How do you cover a greasy patch of protein surface when it is surrounded by charge? The target here, a hemerythrin domain-containing protein from an unclassified Roseateles, offers helices on which leucines and alanines lie among arginines and glutamates, next to a strand with backbone available for hydrogen bonding. A binder has to bury the nonpolar groups while leaving the charged ones access to a partner or to water.

The target's sequence is: MSSIRFSPPPTTPLQPGGSYAAPFELLAACHERVVRSLDLLERLLVHLERQGGVADATARDAAADVRRYFGLAAPLHHQDEERHLFPALEAGGDAAAAALCTRLREQHREMAELWGPLDAALAALDDLPRLRRLTARFLVLQRGHLRSEDEGLFPAAAALLDAQAQRAMGLEMAARRGLELTGSAAPGSR

The starting design is a 66-residue minibinder: KVVVAMKDLPKALEKALKEMEKIVKEHGEGGKLYEASKTLEPLDAFAMLFVFMVDEGIDVEEVLKQ

Backbone model:
């Protein structure tokens, strides 16, 4: 594949209310993807129950999709928040915002710890009672976490990050996922 | 890994965006992101759609071979 090459972005002032809320639209889409993966996990349990706890190709495919998302994409999403959103709230001097970030960081840690055993259970698909117990814990944690971010973190961070910061965030998110920009940039680009 | 050279706009980026848009418009919440991307500068739109596609598990390099 030939490189896709283009000039540095223009320096035109950003428009109010608009074009540089794009990282938050993207974060919201990521949360919708989380919801779909949690729903798929629930459907997997229903399917396994109907199959008497015996995995088939359908169950293995659903498990693989859930494992790909939470093993690969979800950690990147947590880094998006930890690198760009939490620091903005923590620097703002609002004690409630800082406390929210402390709770959300702990929840990211709890989710990572719970994911290990759940990932192994999804790889094996040979212990439906265990998978059910781990999933119940995971769903409660994930859904409560998403609500806190949608209702608290995202609105607060969007109010604190100016358009230039949001643009830089979007480019960093892409870079961390494998987008490489080559060639010279305009002065002031980094 | 997708490599974008900063000097080869706008034709290369316009083509890449059209290929990504074909996929994104009908994938999950992609339609909303496509609409949001229309107000962005081309690099920013590309970056946003790229992140979305990677997170969805779409092979961006394969899409851009079109």
């Amino acid at each position: 594949m030939s490189s896709i090459r283009f000039s540095p972005p223009p320096t035109t002032p950003l428009q109010p209310g608009g074009s540089y809320a794009a990282p938050f639209e993207l974060l919201a889409a990521c949360h919708e993807r989380v919801v779909r993966s949690l729903d798929l996990l629930e459907r997997l349990l229903v399917h396994l129950e109907r199959q008497g706890g015996v995995a088939d190709a359908t169950a293995r495919d659903a498990a693989a999709d859930v494992r790909r998302y939470f093993g690969l994409a979800a950690p990147l999403h947590h880094q998006d928040e930890e690198r760009h959103l939490f620091p903005a709230l923590e620097a703002g001097g609002d004690a409630a915002a800082a406390a929210l970030c402390t709770r959300l960081r702990e929840q990211h840690r709890e989710m990572a710890e719970l994911w290990g055993p759940l990932d192994a259970a999804l790889a094996a698909l040979d212990d439906l009672p265990r998978l059910r117990r781990l999933t119940a814990r995971f769903l409660v944690l994930q859904r409560g976490h998403l609500r806190s971010e949608d209702e608290g973190l995202f609105p607060a961070a969007a109010a604190l990050l100016d358009a230039q910061a949001q643009r830089a965030m979007g480019l960093e998110m892409a870079a961390r996922r494998g987008l490489e920009l080559t060639g010279s940039a305009a002065p002031g680009s980094r | 890994k997708v490599v974008v050279a900063m000097k080869d706009l706008p034709k290369a980026l316009e083509k890449a965006l059209k290929e990504m848009e074909k996929i994104v418009k009908e994938h999950g919440e992609g339609g909303k992101l496509y609409e949001a991307s229309k107000t962005l500068e081309p690099l920013d739109a590309f970056a946003m759609l790229f992140v979305f596609m990677v997170d969805e598990g779409i092979d961006v390099e394969e899409v851009l071979k079109q």

All structures and outcomes below come from a predictive model, and real binding may differ.

At the start, the binder's N-terminal strand pairs with the target's strand, while its second and third helices rest against the target's helices. Each mutant is built on and compared with the template, meaning the best design so far. Residues belong to the binder unless identified as the target's.

The K7Y and D55E mutant is predicted to underperform the template. In the first helix, K7 has a backbone hydrogen bond to target F6 that Y7 lacks. In the third, D55 touches target A73, hydrogen-bonds to target R68 and forms a salt bridge with target R177. The longer E55 keeps the bridge but trades the other contacts for target C30. The binder also shifts and loses strand pairing at V2. Either substitution could be responsible, and neither is kept.

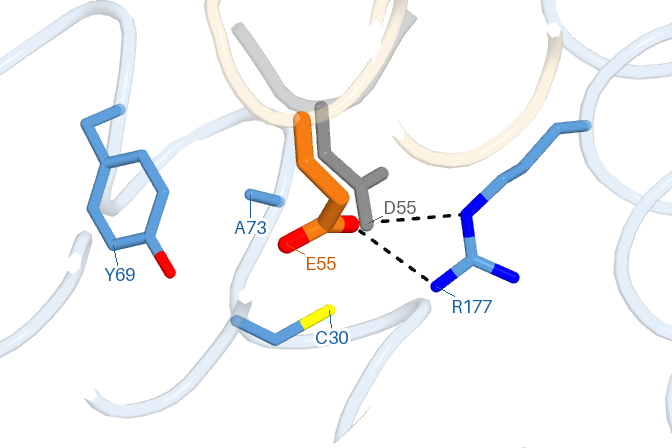
D55E among target C30, Y69, A73 and R177, with the old side chain gray, the new one orange and the target's residues blue. These views use one predicted model apiece and draw its polar contacts as dashes; the text follows the consensus of the predictions, so the two can differ.

Against the target, K32R with V51A makes for a better predicted binder. K32, in the second helix, has no lasting partner, whereas R32 forms a salt bridge with target E25. In the third helix, V51 touches target L26, M173, A174 and R177, and the smaller A51 retains only L26. The binder resettles, bringing A36 against target A22 and E25. The new charge pair may help, as may the reduced bulk, but their effects cannot be separated. This mutant becomes the template.

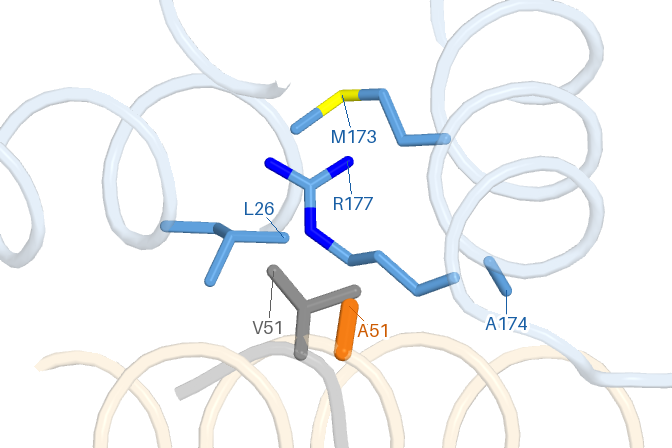
V51A beside target L26, M173, A174 and R177.

Once K25E, D44I and M48L are introduced, the modelled interaction weakens sharply. No reliable bound arrangement emerges, so only the old contacts offer clues. K25 has no regular contact with the target, but in the third helix D44 pairs with target R167, and M48 nestles against target A22, P23, L26 and G170. Isoleucine cannot make that salt bridge, and branched leucine may fit less well than flexible methionine.

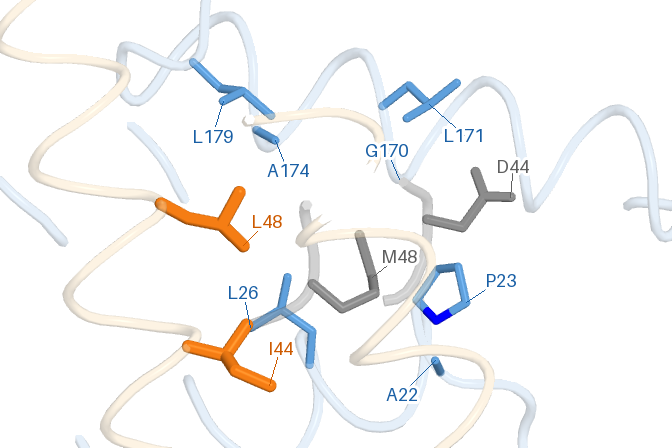
M48L and D44I laid onto the template's pose, with target A22, P23, L26, G170, L171, A174 and L179.

With D44A, A47E and F50N applied, binding is expected to be greatly reduced, and the binder's placement becomes uncertain. In the template, A47 grazes target L171, A174 and L179, while F50 covers target R177, G178 and L179. A charge and a polar amide probably suit this largely nonpolar stretch badly, and alanine at 44 also removes the partner of target R167.

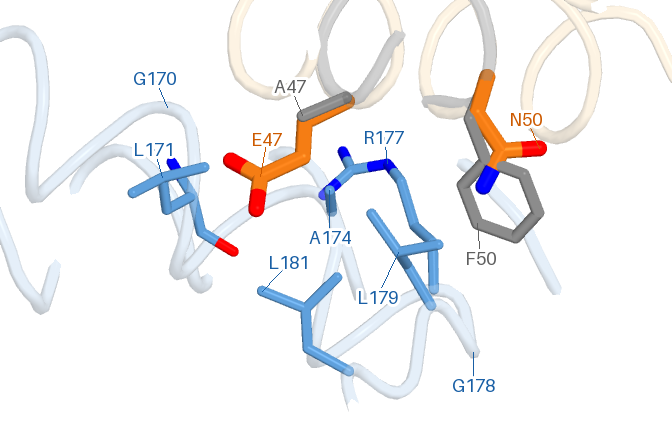
A47E and F50N laid onto the template's pose, with target G170, L171, A174, R177, G178, L179 and L181.

After V4W, M6L and G57W, the predicted affinity is lower. On the strand, W4 keeps the backbone hydrogen bonds to target E180 and T182 but lacks valine's contact with target L181. L6 leans on target T182 without the backbone bond that M6 makes there. In a loop, W57 reaches target R68 and L72, yet the binder moves and D55 loses its hydrogen bond to that arginine. The added bulk seems not to repay what it disturbs.

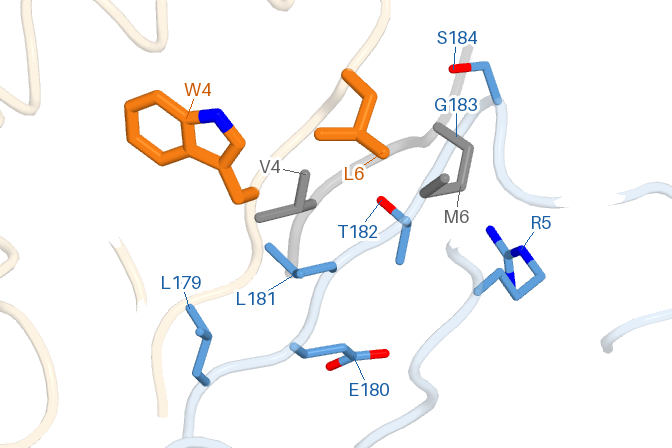
V4W and M6L with target R5 and the stretch from L179 to S184.

The mutant carrying D44G, A51Q and D55N is computed to fall far short of the template, with no dependable complex to inspect. It removes the acids that pair with target R167 and R177, and puts a long polar side chain where A51 meets target L26. Glycine also tends to destabilize helices, so there are several plausible causes.

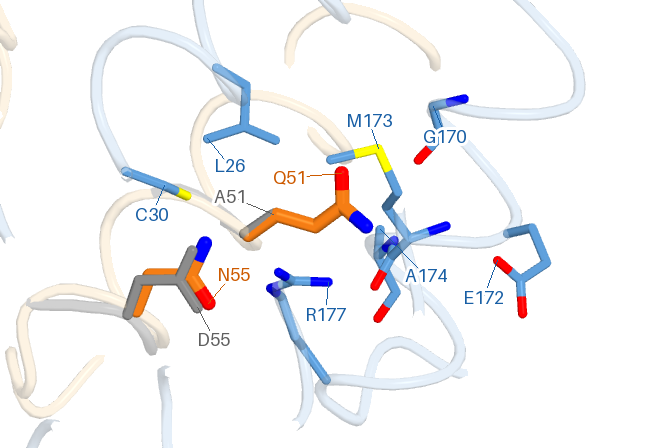
D55N and A51Q laid onto the template's pose, with target L26, C30, G170, E172, M173, A174 and R177.

Combining L33A, D44E and V54E makes for a much worse predicted binder, whose position cannot be trusted. In the template's second helix, L33 covers target A22, E25 and L26, more than alanine is likely to reach. V54 lies against target R177, where an acid might look attractive, and D44E preserves the charge facing target R167 while lengthening the side chain. Matching charges on paper is apparently not enough to rescue this combination.

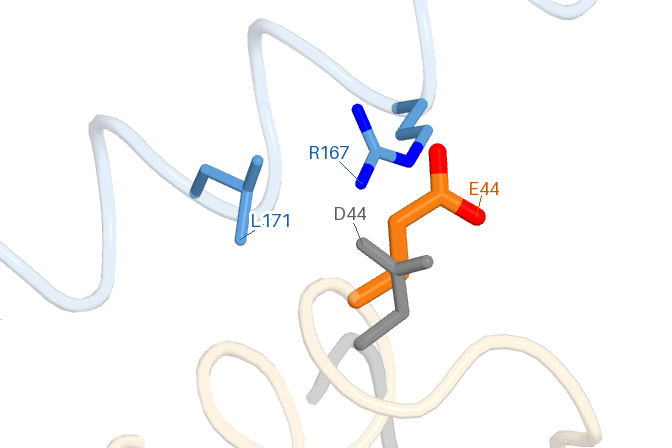
D44E laid onto the template's pose, near target R167 and L171.

Once F50M and A51R are in place, the computed interaction weakens greatly. M50 holds on to target L179 but gives up the ring's contacts with target R177 and G178. R51 extends beyond target L26 to touch M173 and form a salt bridge with target D80, but this puts its positive charge close to target R177. Repulsion and lost aromatic packing may together outweigh the new bridge.

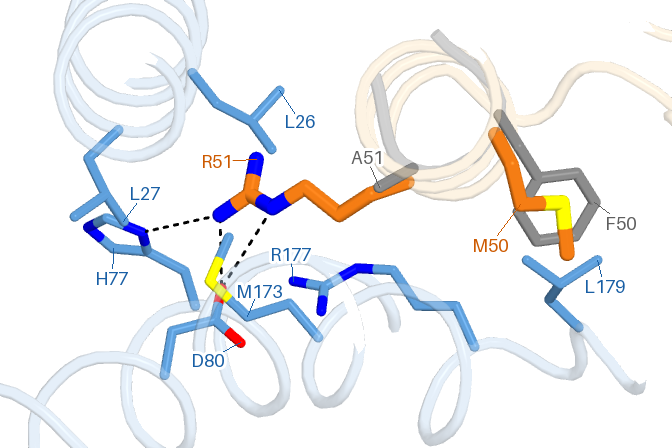
A51R and F50M with target L26, L27, H77, D80, M173, R177 and L179.

With V2H and L33I applied, predicted binding is roughly maintained. H2 loses valine's backbone hydrogen bonds to target G178 and E180, and pairing with target T182 disappears as the binder shifts. Meanwhile I33 exchanges target A22 for A29, and R32 gains a salt bridge to target E32. Gains along the helices may offset the looser strand. The template stays as it is.

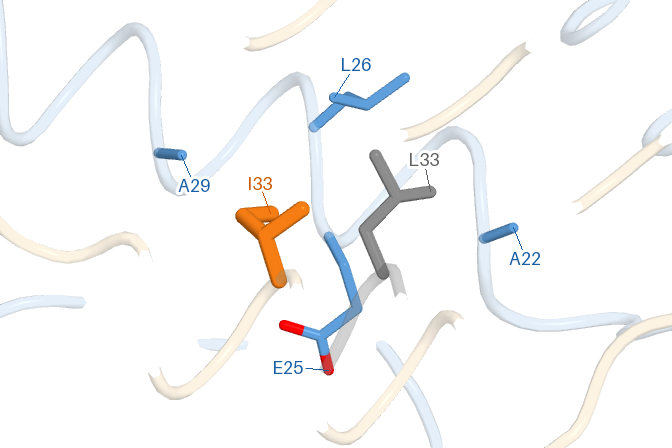
L33I against target A22, E25, L26 and A29.

After L33M and V54G, the modelled affinity is higher. M33 sits on target L26 and A29, leaving leucine's contacts with target A22 and E25. G54 gives up valine's packing against target R177 and only brushes target R68. Elsewhere, the loop residue E29 leaves the like-charged target E32 and meets target R36. Methionine's flexibility and this more comfortable charge arrangement could explain the gain, though neither substitution is tested alone. Both carry forward.

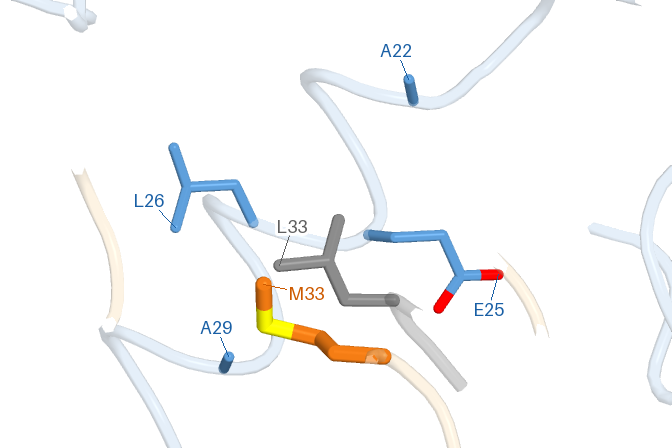
L33M against target A22, E25, L26 and A29.

The A5D and D44I mutant is predicted to underperform the new template by a wide margin, and it has no well-defined docking position. A5, on the strand, only skims target T182, whereas D44 forms the salt bridge with target R167. Losing that bridge is the more obvious suspect, although the added acid could also contribute.

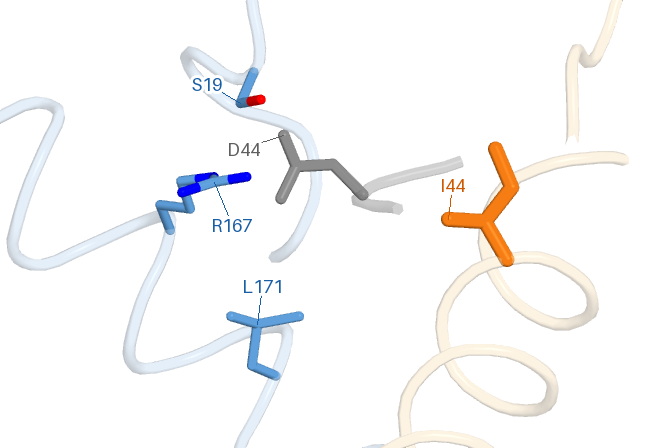
D44I laid onto the template's pose, near target S19, R167 and L171.

D55Y with G57D makes for a far worse binder in the model, again without a credible bound structure. Tyrosine puts a large neutral ring where D55 engages target R68, A73 and R177, so it cannot preserve the salt bridge and may crowd the site. Aspartate at 57 supplies an acid near target R68, but it apparently fails to compensate and may restrict a loop that glycine leaves flexible.

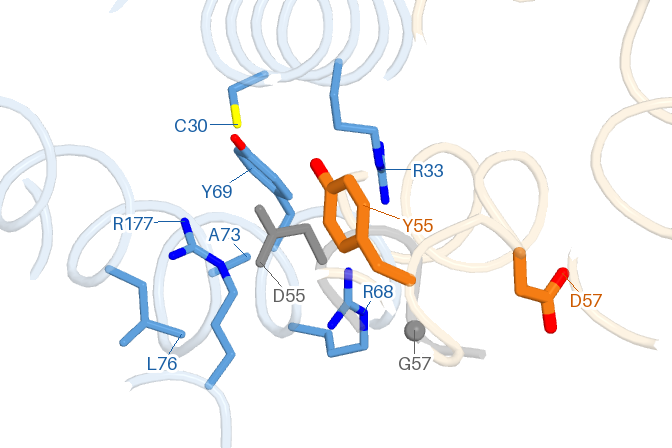
D55Y and G57D laid onto the template's pose, with target C30, R33, R68, Y69, A73, L76 and R177.

Once A5D, E29D and G54V are introduced, the predicted interaction strengthens. D5 stays at the fringe, near target T182 and G183. The shorter D29 keeps the salt bridge with target R36, despite approaching target E32, while H27 gains contact with that arginine and G30 makes a backbone hydrogen bond to that glutamate. V54 restores packing against target R177. A closer-fitting loop and the returning valine are both plausible contributors, and all three substitutions enter the template. A5D's presence here also points toward D44I as the problem in their earlier pairing.

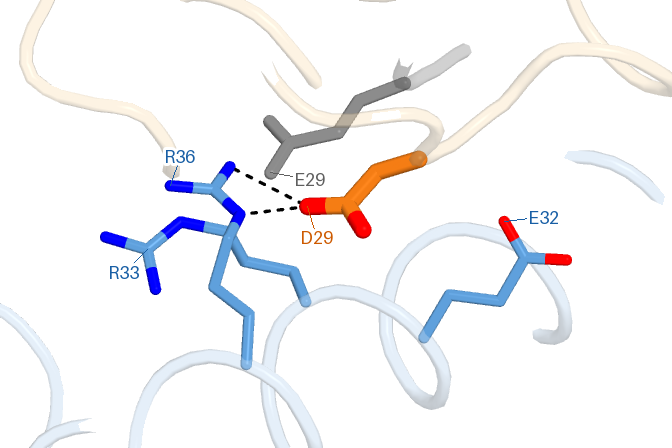
E29D beside target E32, R33 and R36.

With D29E, V54A and G57I applied, binding is expected to drop steeply. The binder shifts, and E29 ends up grazing target F6 instead of pairing with target R36. The neighboring H27 and G30 contacts vanish, and A54 no longer reaches target R177, though I57 does meet target R68. Since an earlier template accommodates both E29 and glycine at 54, suspicion falls on the branched residue at 57 or on the combination.

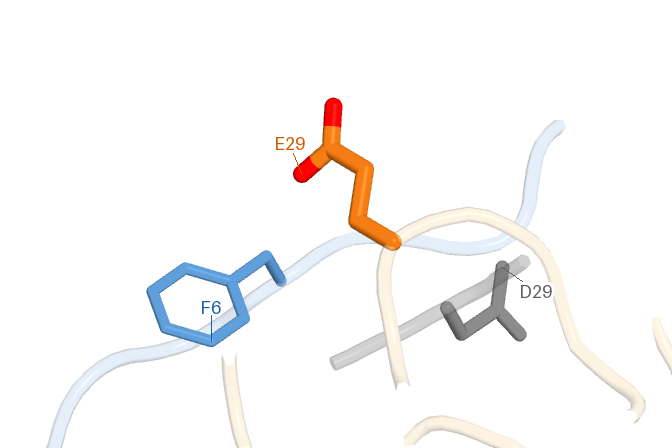
D29E with target F6, the previous binder laid onto the new pose.

After A47V and G57P, the computed affinity is lower. V47 presses on target G170, L171 and A174, which alanine only skims, and P57 rests against target R68. However, L43 loses its packing with target L181, as do A51 and D55 with target R177. Extra bulk at 47 may prop the third helix away from the surface, or proline may distort the loop that follows it.

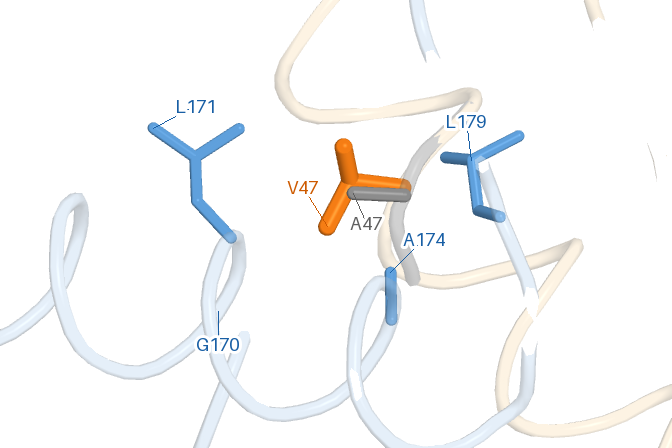
A47V among target G170, L171, A174 and L179.

The K1L and F52Y mutant's predicted binding about matches the template's, so it is not adopted. At the N-terminus, L1 touches target E180 more lightly than lysine does. Y52 covers target L26, A29 and R33 just as phenylalanine does, suggesting that the shared ring does the work and the hydroxyl is tolerated.

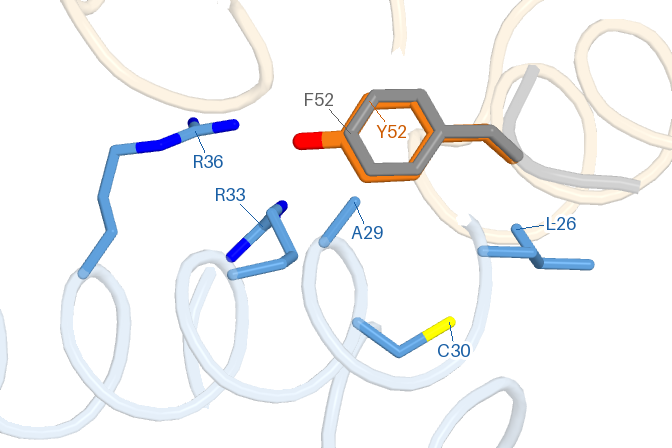
F52Y with target L26, A29, C30, R33 and R36.

Against the target, V2F with D44S makes for a worse modelled binder. F2 retains the backbone hydrogen bonds to target G178 and E180, but S44 keeps only a faint contact with target R167 in place of the salt bridge. H27 also loses target R36, and A51 loses target L26. The missing charge is a likely cause, though it is not isolated.

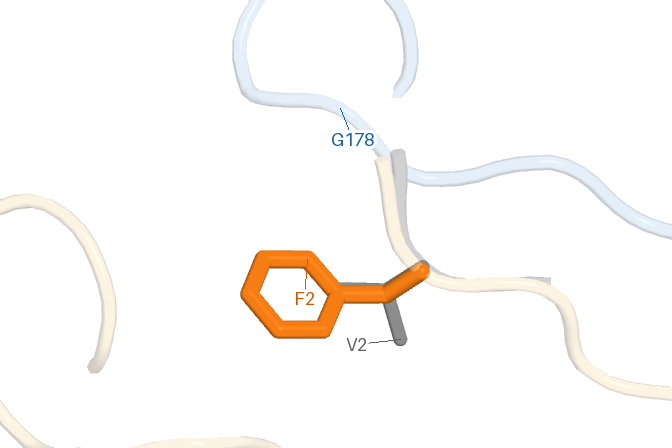
V2F beside target G178.

Once K7R, H27N and A36E are introduced, the predicted interaction persists essentially unaltered, and the template is retained. R7 just reaches target S184, where lysine has no stable contact, and N27 takes over histidine's contact with target R36. E36 lies against target E25 as alanine does, perhaps tolerated because its charge can turn toward water.

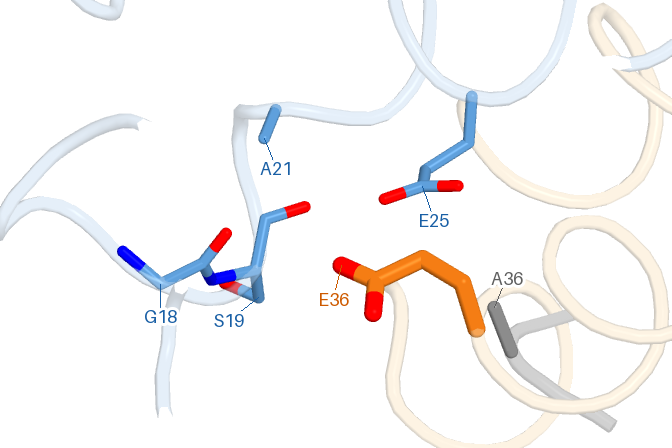
A36E near target G18, S19, A21 and E25.

The best design overall is therefore the template produced by A5D, E29D and G54V. It differs from the start by A5D, E29D, K32R, L33M and V51A, and is predicted to bind far better, with a confidently modelled interface.

Its sequence is: KVVVDMKDLPKALEKALKEMEKIVKEHGDGGRMYEASKTLEPLDAFAMLFAFMVDEGIDVEEVLKQ

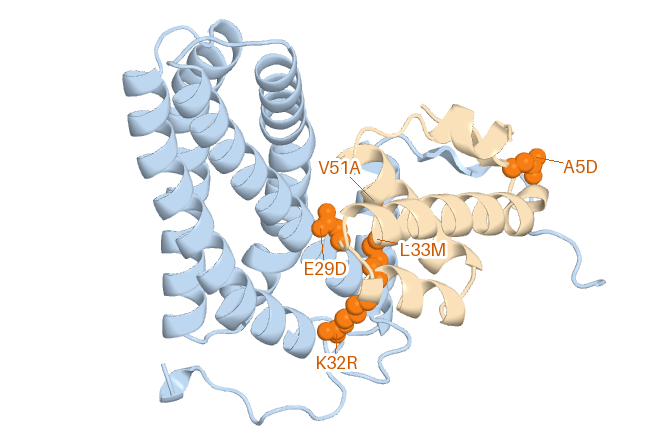
The whole final complex, with the target pale blue, the binder pale orange and the side chains that differ from the start as orange spheres.

For this target, the predictions favor a third helix with a nonpolar face and well-placed acids. L43, F46, M48, F50 and F52 cover the surface around target L26, L171 and L179, with tyrosine also tolerated at 52, while alanine appears to suit 47 and 51. D44 pairs with target R167, D55 with target R177, and E56 with target R33 and R36. Every mutant that replaces D44 or D55 fares worse, even with glutamate, although each carries other substitutions too.

Around that helix, the favored design has arginine at 32 for target E25, a sizable nonpolar residue at 33 for target L26 and A29, an acid at 29 for target R36, and valine at 54 against target R177. Positions 2, 4 and 6 grip the target's strand largely through their backbones, and positions 1, 7, 27 and 36 seem more forgiving. The predictions argue against removing the aspartates at 44 and 55, enlarging the alanines at 47 and 51, giving up the ring at 50, or replacing the loop glycine at 57.